Side-chain changes in a minibinder against a Cannabis sativa phosphotransfer protein

A protein surface that mixes nonpolar, polar and charged side chains poses a chemical problem: a binder has to cover the greasy parts without burying charges that lack a partner. The site here was a largely helical surface of the histidine-containing phosphotransfer protein from Cannabis sativa, and the binder had 75 residues. All structures and changes in binding were computed, not measured.

Target sequence: MVAFNHSQQLVYFYRSKQEQGILDSDFDLLETCRVEGNPLFLSEIIDFFIKDTDEKMEELTRFMSVETDDFNFSKIDQVAHNIKGCSASIGGCRVALACQEFHQACNHKSKEECLSIFRKVKQEYKILHDTLTQMRQMDKAKHGGGSSSSEN

Starting binder sequence: EEEEEEEEEEEEKKEKARRFRRIFESMREVARREGDPKQRRKYKNLLRSFLEAFGDISEELREELEELLEELLEQ

Predicted complex (target, then binder):
């Protein structure tokens, strides 16, 4: 096994994900930020994105669990819009496209459409989440052992 | 004990704000230096989306970063 250069491993990994369409070229901004100065940038934005998006996915789960008469399409649309924006800003184009579909479903006031779209968003987010988690692990390996004290 | 919880909560909010600002400034710096007009516009739109999408920051910080974003857009 050849573990030659962790930075090269990370570059090959995300480029592969771009070829697969899991990430688009918007991710290039984050790689430039990582290379040009802030060595913690990538792990920080990944942690921030995952924490924020997990909370929003939990919110959507709760909105999907209510009775049809209590279904809040306006709030679903707003939360989905936020997930779309966050995902797009980091190159998560498939999650963003899935979230875009919520806007039409909410305009149609269709609970069934929202449930179907949410299943797709969950599937795409799992793929993106796994991708980002692997990149975070590669980025941490590049930095070696951390300091003796952990502060986030 | 109640005082300790308030101090921990306040420090968490400050650290979250510092991380968010650092992320935004890093992205803004790259966007500012991008020489291709089409790519600069794309990066500026991504910055706007990033700032608008993350709602768990103070309104004061949001307004500050929006001003920095508008300065970038004027170029």
């Amino acid at each position: 096994m050849v573990a030659f250069n962790h930075s090269q491993q990370l570059v090959y990994f995300y480029r592969s994900k771009q070829e697969q369409g899991i990430l688009d070229s918007d991710f290039d901004l984050l790689e430039t930020c990582r290379v040009e100065g802030n060595p913690l940038f990538l792990s920080e934005i990944i942690d921030f994105f995952i924490k924020d998006t997990d909370e929003k996915m939990e919110e959507l789960t709760r909105f999907m669990s209510v009775e049809t008469d209590d279904f809040n399409f306006s709030k679903i649309d707003q939360v989905a819009h936020n997930i779309k924006g966050c995902s797009a800003s980091i190159g998560g184009c498939r999650v963003a496209l899935a979230c875009q579909e919520f806007h039409q479903a909410c305009n149609h006031k269709s609970k069934e459409e929202c449930l179907s779209i949410f299943r797709k968003v969950k599937q795409e987010y799992k793929i993106l989440h796994d991708t980002l988690t692997q990149m975070r692990q590669m980025d941490k390996a590049k930095h070696g052992g951390g300091s003796s004290s952990s502060e986030n | 004990e109640e005082e300790e919880e308030e101090e921990e909560e306040e420090e968490e909010k400050k650290e979250k704000a510092r991380r968010f600002r650092r992320i935004f400034e890093s992205m803004r710096e790259v966007a500012r230096r991008e020489g291709d007009p089409k790519q600069r516009r794309k990066y500026k739109n991504l910055l706007r989306s990033f700032l608008e999408a993350f709602g768990d920051i103070s309104e004061e910080l949001r307004e500050e970063l929006e001003e920095l974003l508008e300065e970038l857009l004027e170029q």

The starting binder had no reliably modelled position on the target. Each candidate was made from, and compared with, the best design so far, called the parent.

Adding Met27Asp to the binder's first helix was predicted to weaken binding. The change traded a flexible nonpolar side chain for a short acid, but neither version docked convincingly, so contacts could not explain the loss. Met27 was retained.

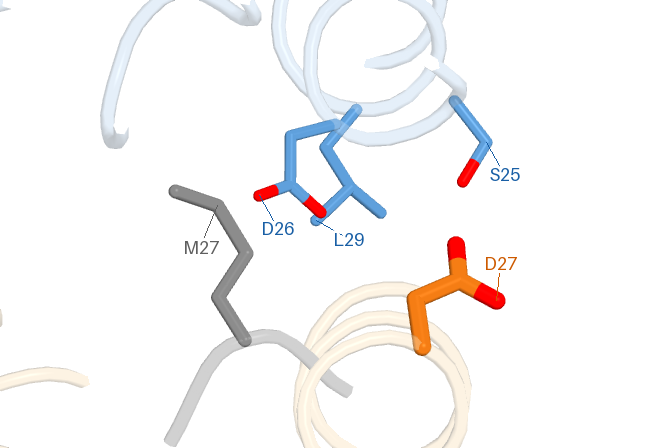
Met27Asp near target Ser25, Asp26 and Leu29, with the old binder laid onto the new pose (old side chain gray, new one orange, target residues blue). Throughout, dashed lines are the polar contacts of just the one model drawn; only those that persist from model to model count as bonds in the text.

The predicted outcome of Lys42Arg, in the second helix, was a gain in binding. A defined complex now emerged, with Arg42 hydrogen-bonded to target Ser25, including its backbone, and salt-bridged to target Asp26. Arginine keeps lysine's charge but offers more hydrogen-bond donors, which probably let it engage both residues at once. This candidate became the parent.

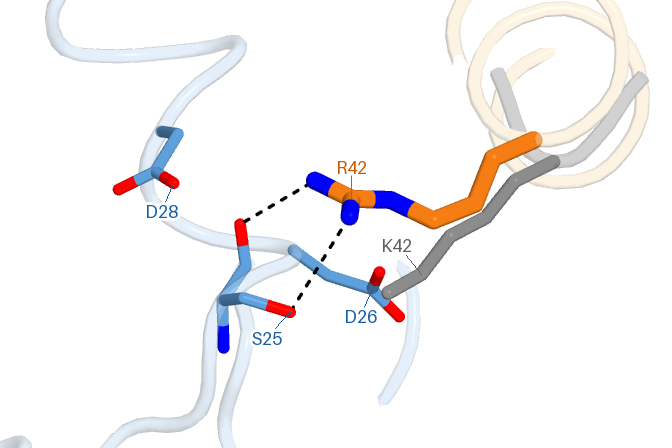
Lys42Arg near target Ser25, Asp26 and Asp28.

Ile23Phe with Ala53Leu left a much weaker predicted binder. In the parent, Ile23 of the first helix lay against target Phe41, Glu44, Ile45 and Phe48, and Ala53 of the second against target Gly85 and Cys86. The candidate had no dependable placement and was dropped. Either enlargement might have crowded the interface.

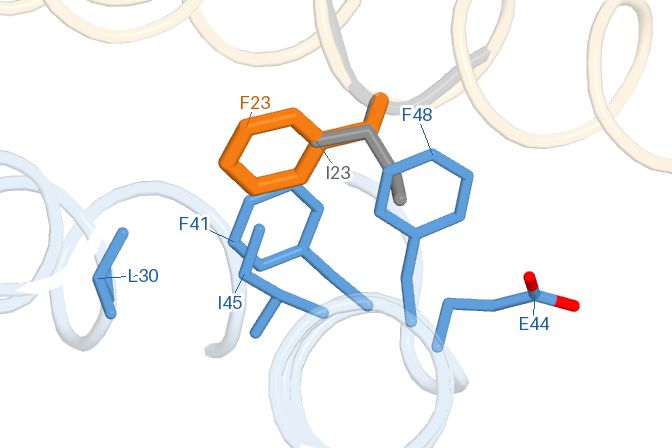
Ile23Phe near target Leu30, Phe41, Glu44, Ile45 and Phe48, with the variant laid onto the earlier design's pose.

Carrying Ile23His, the binder was expected to bind far more weakly than the parent. No clear binding mode remained, and Ile23 was kept. A rigid, polar ring was probably a poor substitute for an aliphatic chain on this mostly nonpolar patch.

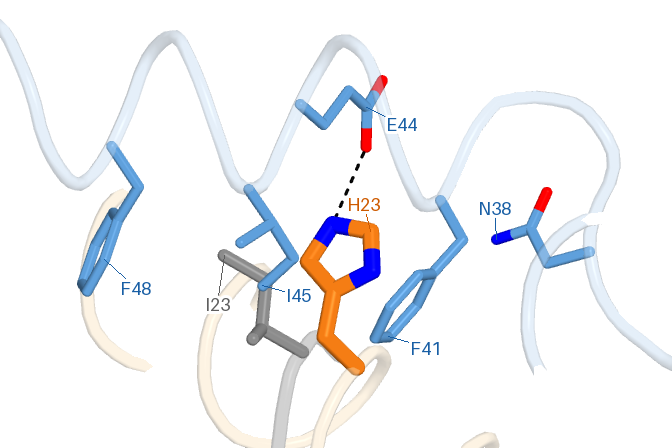
Ile23His near target Asn38, Phe41, Glu44, Ile45 and Phe48.

Modelled binding after Arg42Lys and Phe50Ile deteriorated sharply. The changes removed the arginine that held target Ser25 and Asp26 and the second-helix ring that met target Ile45, and the complex became uncertain. The earlier result at position 42 made the lysine a likely contributor, but both changes were discarded without being separated.

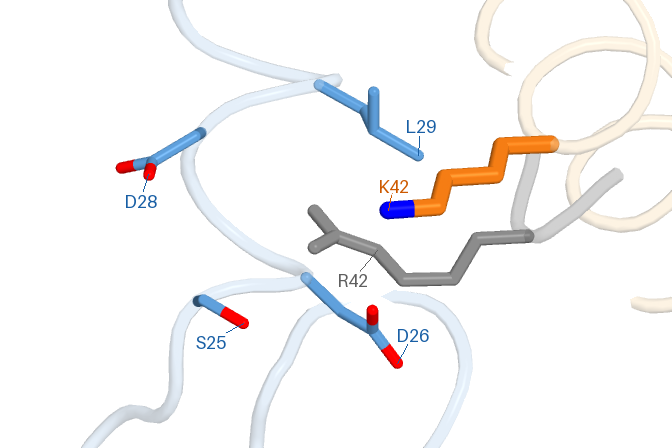
Arg42Lys near target Ser25, Asp26, Asp28 and Leu29.

Adding Arg19Gly and Phe50Thr was predicted to make binding weaker. Arg19, in the first helix, had rested on target Phe48, and Phe50 on target Ile45. The candidate could not be placed with confidence and was set aside. Both changes removed packing surface, and glycine also tends to destabilize helices.

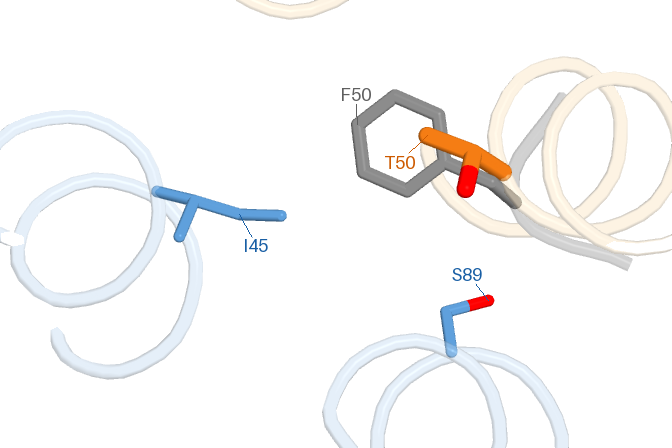
Phe50Thr near target Ile45 and Ser89.

The computed outcome of Phe54Arg was a large loss of binding. The second-helix Phe54 had packed against target Phe48, Phe49, Asp52 and Cys86, whereas the arginine version found no settled position and was dropped. Despite the nearby acid, a long charged chain apparently could not replace a ring here.

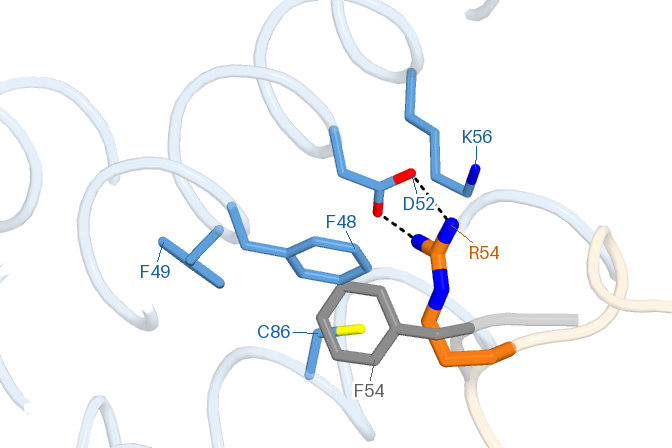
Phe54Arg near target Phe48, Phe49, Asp52, Lys56 and Cys86.

Phe54His left a stronger predicted binder, which became the parent. Histidine gave up the contacts with target Phe49 and Cys86 but still packed on Phe48 and Asp52, adding a hydrogen bond to the latter. A ring with a polar edge seemed to suit this boundary between aromatic and acidic residues. Elsewhere, binder Leu46 reached target Leu30 and binder Ser49 met target Ser89, while binder Phe50 left target Ile45.

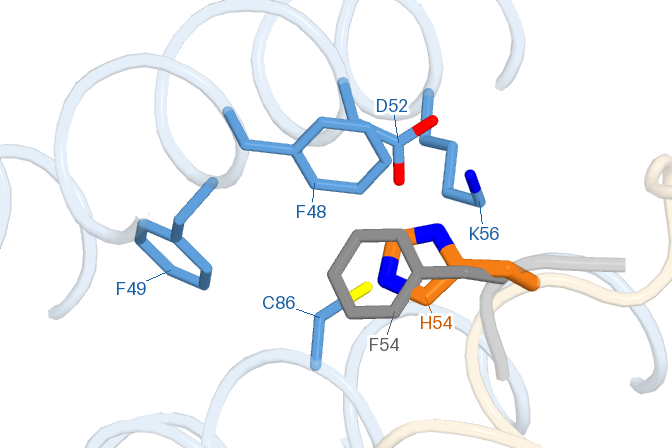
Phe54His near target Phe48, Phe49, Asp52, Lys56 and Cys86.

Carrying Ile23Trp, the binder was predicted to be far weaker than the parent. Tryptophan still touched target Phe41 and Ile45 but exchanged Glu44 and Phe48 for Leu30 and Ser89. The binder shifted, and its Lys16 lost both its packing on target Phe48 and its salt bridge to Asp52. The bulky ring probably did not fit the original arrangement, and Ile23 stayed.

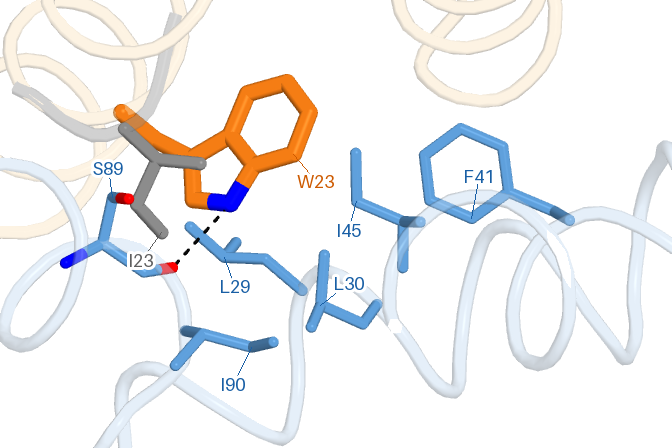
Ile23Trp near target Leu29, Leu30, Phe41, Ile45, Ser89 and Ile90, with the old binder laid onto the new pose.

Predicted binding after Lys16Tyr and Arg22Asn, both in the first helix, fell steeply. Lys16 had lain on target Phe48 and paired with Asp52, albeit near the like-charged Lys56, while Arg22 only grazed target Glu44. The candidate lacked a reliable complex and was dropped. Removing two positive charges facing acids may have been responsible.

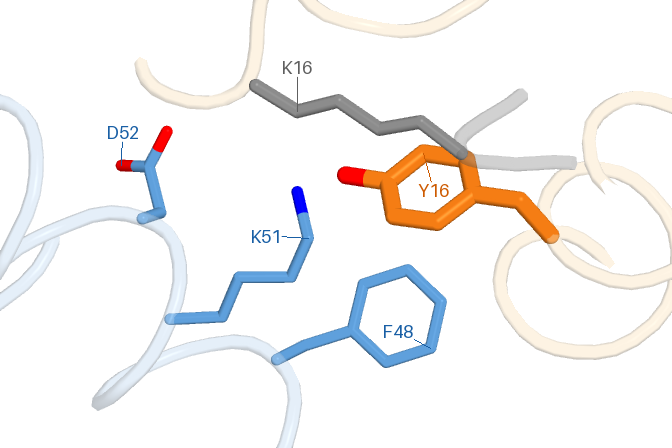
Lys16Tyr near target Phe48, Lys51 and Asp52.

Adding Phe50Arg was expected to loosen binding. Phenylalanine had packed on target Phe48 and Ser89; arginine kept only Ser89, with a new hydrogen bond. Binder Met27 and Val30 gained contacts around target Leu29 as binder Arg42 and Leu46 lost theirs there. The hydrogen bond apparently did not repay the lost nonpolar packing, and Phe50 was kept.

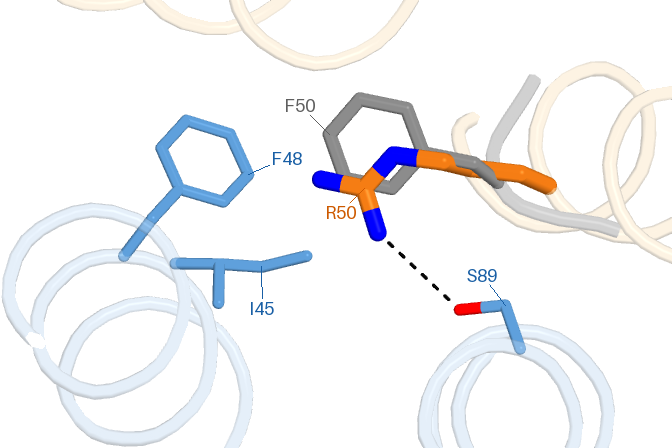
Phe50Arg near target Ile45, Phe48 and Ser89.

The modelled outcome of Phe20Trp with Leu46Ala was a large loss of binding. Phe20, in the first helix, had contacted target Phe48, and Leu46, in the second, had covered target Asp26, Leu29, Leu30 and Ser89. The candidate had no trustworthy placement and was discarded. Crowding at position 20, a gap at 46, or both could have been the cause.

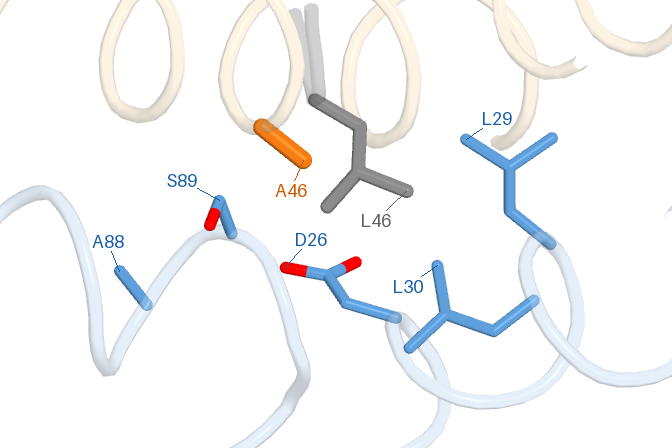
Leu46Ala near target Asp26, Leu29, Leu30, Ala88 and Ser89.

Phe20Ile with Val30Tyr left a binder predicted to be much weaker. The first change removed a ring from target Phe48, and the second put a large one where a small first-helix side chain had met target Cys33. The docking became ambiguous, with neither change singled out, and the parent stood.

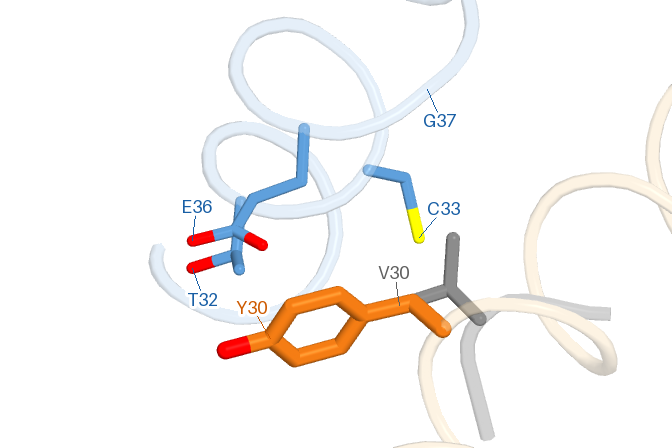
Val30Tyr near target Thr32, Cys33, Glu36 and Gly37.

Carrying Ile23Leu and Leu46Phe, the binder was expected to bind about as well as the parent. Each new side chain packed on the same target residues as its predecessor, although binder Ser49 lost touch with target Ser89. Both positions seemed to tolerate these nonpolar replacements, at least together, but neither was carried forward.

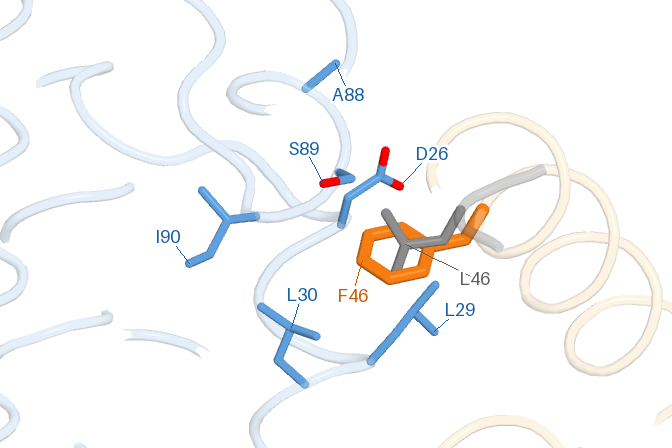
Leu46Phe near target Asp26, Leu29, Leu30, Ala88, Ser89 and Ile90.

Computed binding after Glu2Gly and Glu4Ser improved, and this candidate became the parent. Both positions, at the start of the first helix, lacked steady target contacts before and after, so contacts did not explain the gain. Less negative charge opposite an acidic site was one untested possibility.

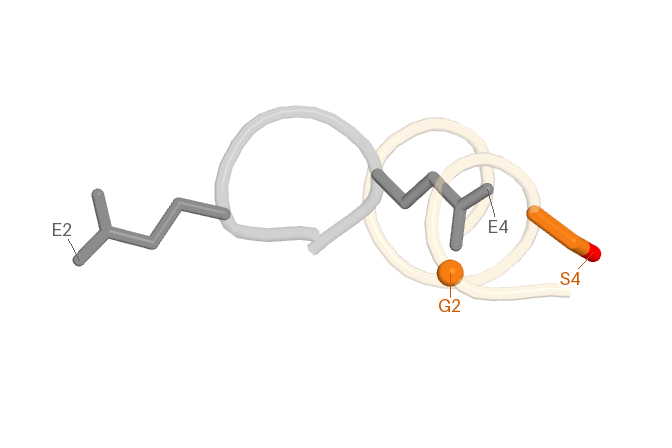
Glu2Gly and Glu4Ser, with the old binder laid onto the new pose and no target residue close enough to be drawn.

Adding Lys16Trp and His54Phe was predicted to weaken binding greatly. Tryptophan kept the lysine's contact with target Phe48 and added Lys51. His54, which in this parent only brushed target Asp52 and Lys56, gave way to a ring packed on Phe48, Asp52 and Cys86, while binder Phe50 lost target Phe48. The added packing did not account for the decline, and the pair was dropped.

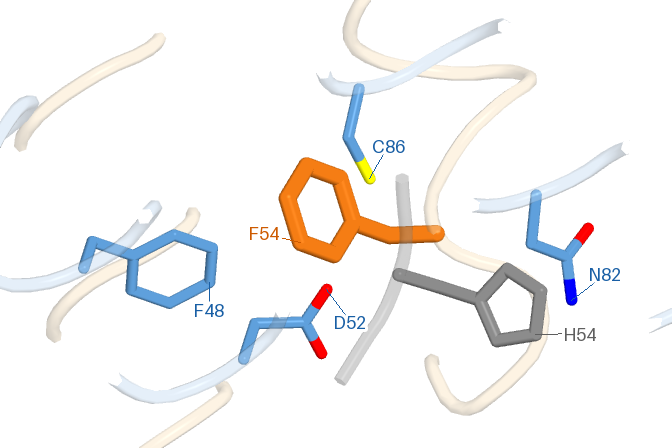
His54Phe near target Phe48, Asp52, Asn82 and Cys86.

The predicted outcome of Lys16Trp alone was a large loss of binding. The lysine had packed on target Phe48, and without it no well-defined complex remained. This change could therefore have sufficed for the preceding loss. A flexible, positive chain probably suited the neighborhood of target Asp52 better than a bulky ring, and Lys16 stayed.

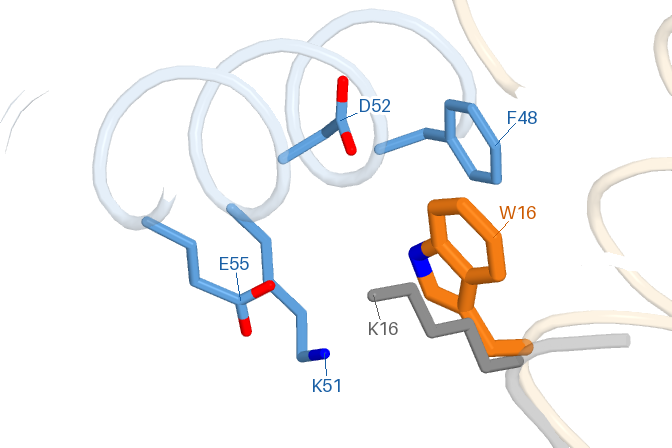
Lys16Trp near target Phe48, Lys51, Asp52 and Glu55.

Arg22Lys with His54Tyr left a stronger predicted binder, and both were kept. Lys22 preserved the arginine's salt bridge to target Glu44 and also packed against it. Tyr54 replaced histidine's glancing contacts with packing on target Phe48, Asp52 and Cys86. Binder Lys16 gained packing on target Asp52, binder Phe50 moved from target Phe48 to Ile45, and binder Ile23 lost target Glu44. Closer packing at either changed position might have helped.

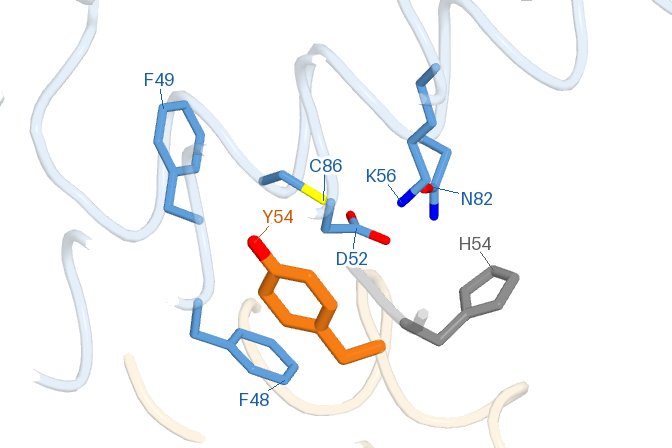
His54Tyr near target Phe48, Phe49, Asp52, Lys56, Asn82 and Cys86.

That candidate was the best overall, with a confidently modelled interface and far better predicted binding than the start. It carried Glu2Gly, Glu4Ser, Arg22Lys, Lys42Arg and Phe54Tyr.

Final binder sequence: EGESEEEEEEEEKKEKARRFRKIFESMREVARREGDPKQRRRYKNLLRSFLEAYGDISEELREELEELLEELLEQ

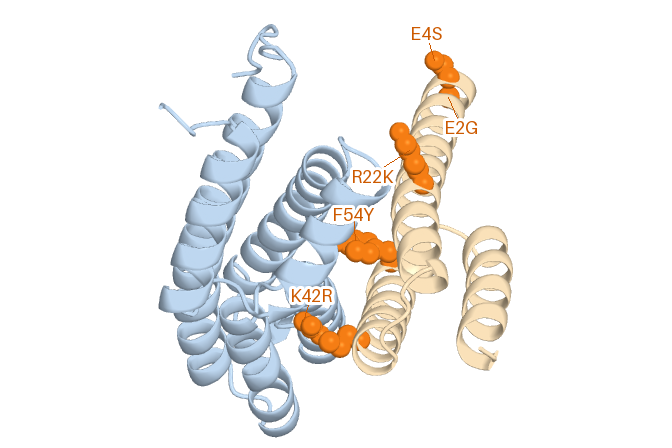
The final complex, with the target pale blue, the binder pale orange and side chains that differ from the start as orange spheres.

The predictions favored a nonpolar center flanked by positive charges. The central target residues Phe41, Ile45 and Phe48 were covered chiefly by binder Phe20, Ile23, Phe50 and Tyr54, with help from Arg19. Position 23 suited a medium aliphatic chain, 50 did best with phenylalanine, and 54 preferred a ring with a polar group, histidine or, alongside Lys22, tyrosine. Binder Leu46 offered a sizeable nonpolar chain to target Leu29 and Ser89, binder Met27 and Val30 met target Cys33, and the small Ala53 lay against target Gly85 and Cys86. Around these, Arg42 paired with target Asp26 and the Ser25 backbone, Lys22 with target Glu44, and Lys16 with target Asp52.

The predictions disfavored rings at binder positions 16 and 23, arginine at 50 or 54, aspartate at 27 and lysine at 42. Shrinking Arg19, Leu46 or Phe50, replacing Phe20, and enlarging Val30 or Ala53 also looked unfavorable, although those changes were seen only in pairs.